Designing a minibinder for a putative Escherichia coli transcriptional regulator

The binder covers a surface built mostly from helices and loops on a putative transcriptional regulator from Escherichia coli. Aromatic and aliphatic side chains lie there among glycines and polar groups.

Target sequence: MKKIAILITDDISAFHLSVPLAIFADIIPDHSLFNVVLCSVQGKTIKTSHGMHITPEYDLSVLRTADMVIVPFWPSPDIVPEPQLTEALREAAQHNATIVGLCLGAYALAYSGLLDARNASTHWLYESDFQSRFPNTHLDMNALYVADDNIITSAGTGAGMDCCLYLVRSCTGAILPIR

Starting binder, 94 residues long: GINELLEELDEAVEENDDKKAEKLYKELIKAAKDASDDSDKFELLKLIVKAFYDYQRAFIKRFNKGEVDKELKKKEFEAEELADDAFGEILKSN

Predicted complex (target, then binder):
Amino acid sequence: MKKIAILITDDISAFHLSVPLAIFADIIPDHSLFNVVLCSVQGKTIKTSHGMHITPEYDLSVLRTADMVIVPFWPSPDIVPEPQLTEALREAAQHNATIVGLCLGAYALAYSGLLDARNASTHWLYESDFQSRFPNTHLDMNALYVADDNIITSAGTGAGMDCCLYLVRSCTGAILPIR
Amino acid sequence: GINELLEELDEAVEENDDKKAEKLYKELIKAAKDASDDSDKFELLKLIVKAFYDYQRAFIKRFNKGEVDKELKKKEFEAEELADDAFGEILKSN
């Protein structure tokens, strides 16, 4: 059973959060290959962009034992992650967890140094901003998602759905029907 | 019913009928918003995600053919915003 840790942050859209949740937790049967958990910095309750409050089960310590870490969202390109978060993401990557940045979640990975000298993708409206902040990242804006070793990034929300389906296949070695 | 609309959306995408797919996607999102009540919220949110994914396959097909321009990117973003707004409306209906 693979542990999938999803990072939640203030102003996260419930819709963007629903993408990895739907694919890893809901569409796969209850005797599933995945244990999906939520985490936040210090385990704090977060408020979604729609006003919903979510108290996650875990703080960032769960990233040390996760097989996959998903950053489904990032509030803004100019918001720098807290040092606790960048350190936790780097440690997870060093322990061979799969680190996934969906859409703007790629910014959190970039700020953590995880995209240095790597191929990556992000939301295509943000190409110029991302390139200026992280010139050592090799953006591929012609890909829906990019897998570079254990670091995976995706473009928009639809691309993020395809990215998650790819990750399911990679973890299971099987093509799982979604429809 | 809603299942028939989902099947029609899938067929429109398979047939590369982008105008029909867009119309059906918007109809599904509207149907989900119009049907919001406490007992059905989770199923309505799942419907929105399913409809969005099925419609996004049209954009992915165009992307894979190199046929993506600024107008298509704008339509993809508008489809995402429509789903996001519908989530907000359903979550707040309680």

Every structure and outcome here comes from prediction, and nothing is measured. The binder meets the target with its third and fourth helices. Each variant is made from the best design so far, called the reference, and is compared with it. All changes are in the binder.

1. Q: What happens with F52L, Y53L and F87V?
A: The variant ranks far lower than the reference. On helix 3, L52 keeps the target's F15 and M161 but lets go of T157 and G158, while L53 no longer reaches target L165. On helix 4, V87 keeps target F15 but loses A14 and S18. The smaller side chains probably cover this patch less fully, though their effects cannot be separated.

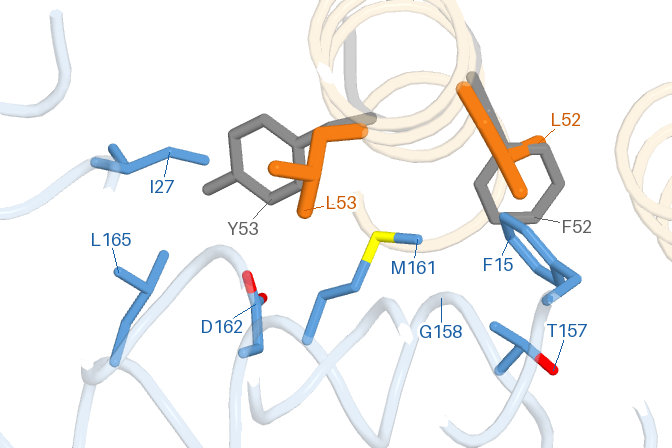
F52L and Y53L, with old side chains gray and new ones orange, beside target F15, T157, G158, M161 and L165 in blue. Dashes in these pictures mark polar contacts in a single prediction; the text follows the consensus of the predictions, so the two can differ.

2. Q: How do F63M, D84L and K92Y fare?
A: They score far below the reference, and the binder cannot be placed reliably. In the reference, F63 rests on the target's N142 to L144 loop, K92 lies against target H50, and D84 hydrogen-bonds to target S13 and H50. Leucine's side chain cannot form such bonds, which is one plausible cause.

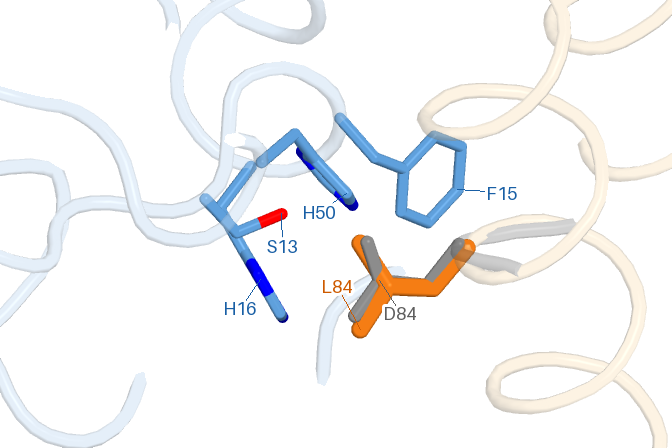
D84L, laid onto the reference pose, near target S13, F15, H16 and H50.

3. Q: What about F77M with D84A?
A: This pair ranks lower. M77 keeps the contact with target L125 and adds H123. A84 still touches target F15, but the hydrogen bonds to S13 and H50 disappear, making the missing carboxylate the likelier cost.

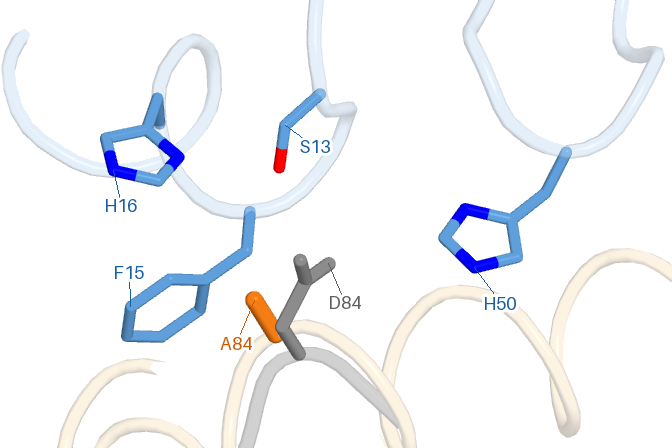
D84A beside target S13, F15, H16 and H50.

4. Q: Where do F52H, L91H and K92L leave the design?
A: It scores below the reference. H52 stays on target F15 and hydrogen-bonds to T157, but gives up G158 and M161. Near the end of helix 4, neither H91 nor L92 settles against the target, whereas K92 leans on target H50 in the reference. A polar ring may be a poor fit beside the target's greasy F15 and M161.

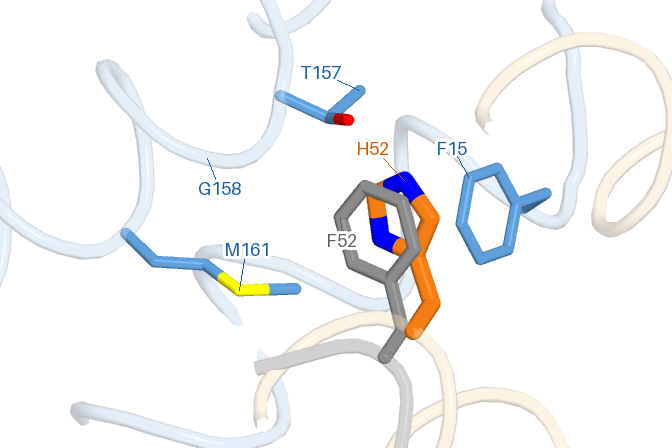
F52H among target F15, T157, G158 and M161.

5. Q: What follows from K46Q, F52A and E80R?
A: The variant ranks far lower, with no dependable model of the complex. In the reference, K46 only grazes target D26, so the other changes are stronger suspects. Alanine removes the ring lying on target F15, and arginine puts a long, positive side chain where E80 hydrogen-bonds to target H16 and T157.

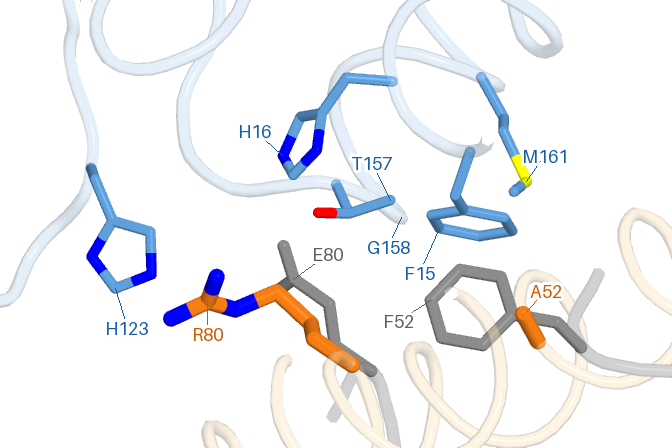
E80R and F52A with target F15, H16, H123, T157 and M161.

6. Q: How does the binder respond to R57N, G88E and L91A?
A: It scores far below the reference. N57 removes a positive charge near target R179, while E88 and A91 turn glancing contacts into packing against target H50 and M52, respectively. Meanwhile, binder D84 loses its hydrogen bonds to H50. The glutamate may disturb that corner, but the contacts do not explain so large a drop.

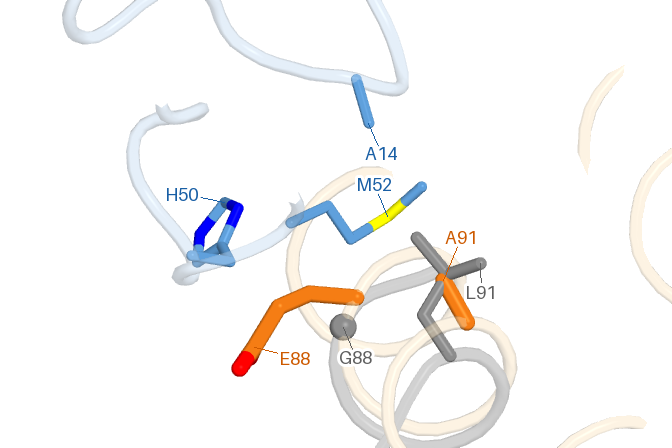
L91A and G88E near target A14, H50 and M52.

7. Q: What do K73W, E76T and F87I do?
A: Together they rank far lower. W73 touches target W124 as the lysine does, but the shorter T76 falls out of contact with it. I87 holds target A14 and F15 and loses S18, and binder D84 again parts from its hydrogen bonds to target H50. Reduced reach along helix 4 may contribute.

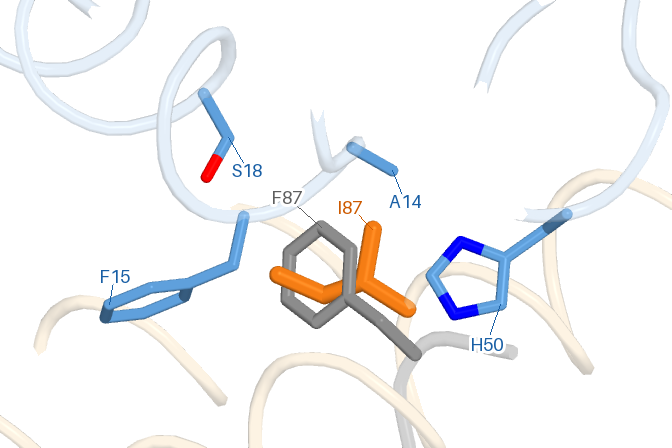
F87I beside target A14, F15, S18 and H50.

8. Q: And F52N combined with A83Y?
A: The result is far below the reference, and the binder's placement is uncertain. Both original residues sit against target F15. Asparagine takes away a broad nonpolar face, while tyrosine may crowd a space that alanine fits.

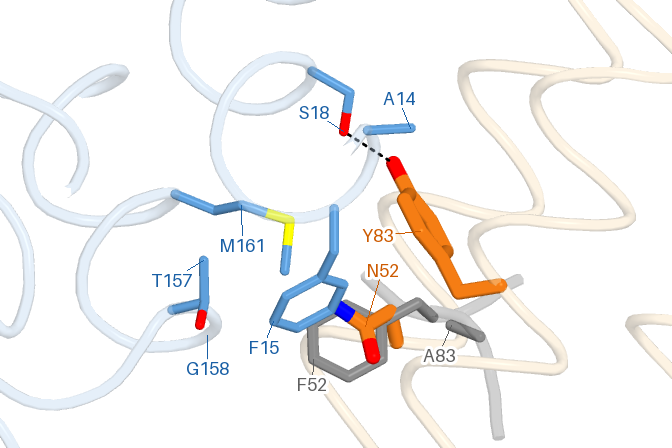
F52N and A83Y with target A14, F15, S18, T157 and M161.

9. Q: How do F52W, F63L and F87W compare?
A: They rank far lower. Each tryptophan keeps the target partners of the phenylalanine it replaces. L63 stays on target L144 and trades N142 and A143 for W124, while binder Y53 loses target L165. The larger rings may fit less comfortably around target F15, but the contacts alone do not account for the fall.

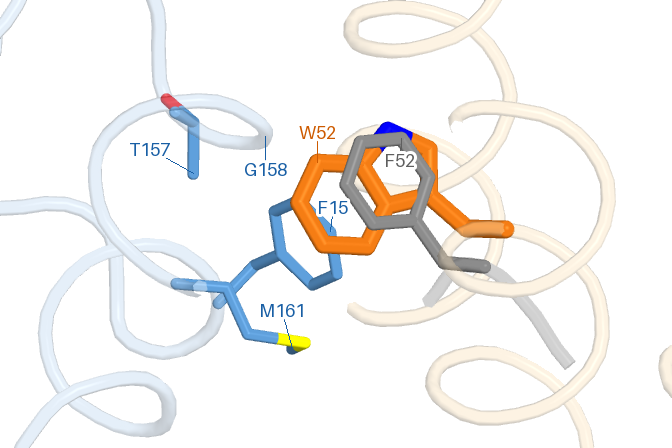
F52W among target F15, T157, G158 and M161.

10. Q: What comes of V49P, F52W and R57Y?
A: The variant scores below the reference. P49 and its binder neighbour I48 settle onto target F15, but W52 loses target M161. Y57 removes the charge near target R179 and finds no lasting partner. Proline may strain helix 3, and tryptophan may again be too bulky.

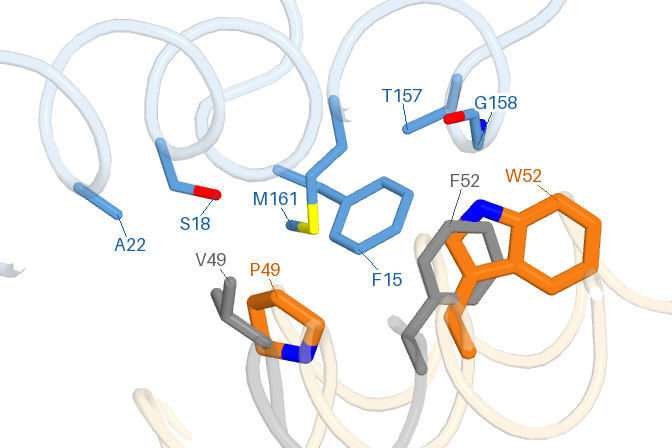
F52W and V49P near target F15, S18, A22, T157 and M161.

11. Q: What is the effect of Q56S and F63H?
A: The variant ranks higher and becomes the reference, so both changes carry forward. S56 only brushes target G158, where glutamine packs closely. H63 keeps target L144 and exchanges N142 and A143 for W124. Binder E80 swaps its hydrogen bond with target H16 for one to the T157 backbone, and binder K50 and R57 no longer sit near target R179. Less crowding and repulsion may help, but neither change is tested alone.

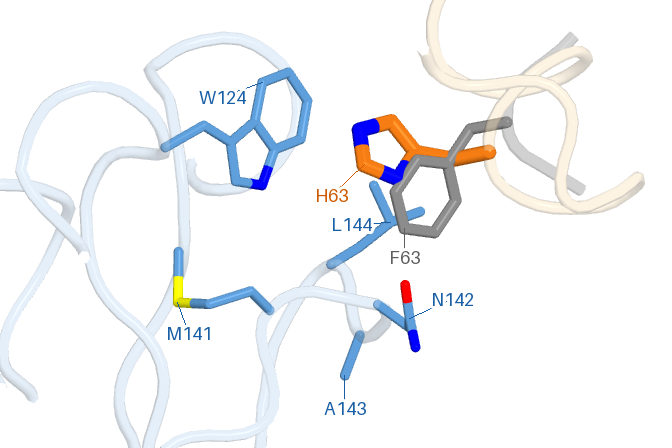
F63H beside target W124, N142, A143 and L144.

12. Q: Where do K50Y, Y53L and K70Q place the design?
A: It scores above the reference and replaces it, with all three changes kept. Positions that lacked steady partners now engage: Y50 hydrogen-bonds to target D26 and lies on I27, and Q70 hydrogen-bonds to target E127. Position 53 moves from target M161 and L165 to I23. The whole binder shifts, and its H63 bonds to the backbone of target L144. Since Y53L also appears in variant 1, its value probably depends on the surrounding residues.

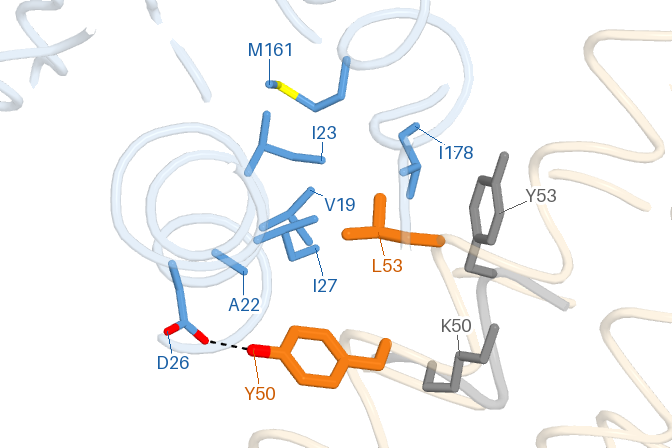
Y53L and K50Y near target V19, I23, D26, I27 and M161.

13. Q: What happens with L53F, H63V and G88T?
A: The variant ranks about level, and the reference stays. F53 spreads beyond target I23 to V19, A22, I27 and M161, and T88 rests on target H50. However, V63 cannot hydrogen-bond to the target's L144 backbone, and binder Q70 loses target E127. Added packing may be offset by the lost polar contacts.

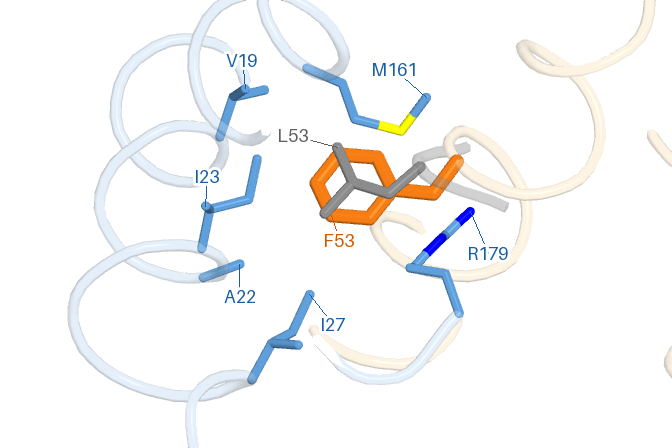
L53F among target V19, A22, I23, I27 and M161.

14. Q: How do K73L and K74R fare?
A: They score about the same as the reference and are not kept. K73 forms a salt bridge with target E127 and hydrogen-bonds to the backbone of D140, M141 and A143, whereas L73 simply lies against target W124 and L144. R74 stays on W124. Nonpolar packing may compensate, or the lysine's bonds may add little because water competes for them.

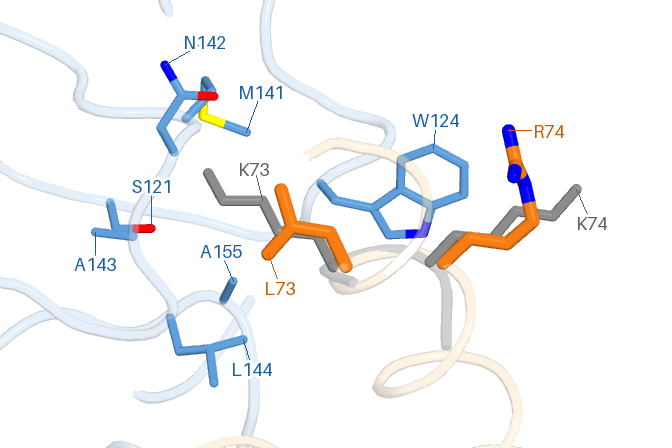
K73L and K74R beside target W124, M141, A143 and L144.

15. Q: What do F59Y and E80Q bring?
A: The variant ranks lower. Y59 makes fuller contact with target L144. Q80 still hydrogen-bonds to target H16 and the T157 backbone, but no longer to the T157 side chain. Binder V49 and L53 also slip off target V19 and I23, respectively. A carboxylate may suit this site better than an amide, though F59Y could share the blame.

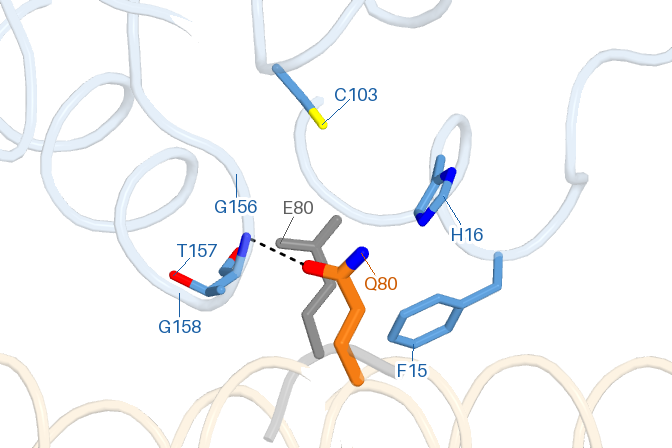
E80Q with target F15, H16, G156, T157 and G158.

The best design overall is variant 12, which carries K50Y, Y53L, Q56S, F63H and K70Q. It ranks higher than the start, and its interface is predicted with confidence.

Final sequence: GINELLEELDEAVEENDDKKAEKLYKELIKAAKDASDDSDKFELLKLIVYAFLDYSRAFIKRHNKGEVDQELKKKEFEAEELADDAFGEILKSN

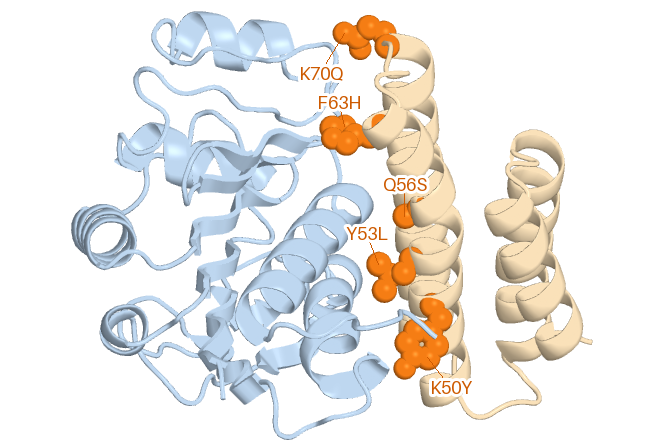
The final complex, with the target pale blue, the binder pale orange and side chains that differ from the start as orange spheres.

What does this target want from a binder? Because changes come in groups, preferences at single positions are inferences. The predictions favor a close nonpolar fit around target F15, with phenylalanine at binder positions 52 and 87 and a small alanine at 83. Beside this core they favor carboxylates, with binder E80 facing target H16 and T157 and binder D84 facing target S13.

Farther out, they favor a small residue at binder position 56 together with a histidine at 63 that can bond to the target's L144 backbone. They also favor tyrosine at 50 against target D26 and I27, a hydrophobic residue at 53 against target I23, and glutamine at 70 toward target E127. Binder positions 73 and 74 appear more tolerant. The predictions argue against smaller, larger or polar replacements at 52 and 87, bulk at 83, and removing or reversing the negative charge at 80 or removing it at 84.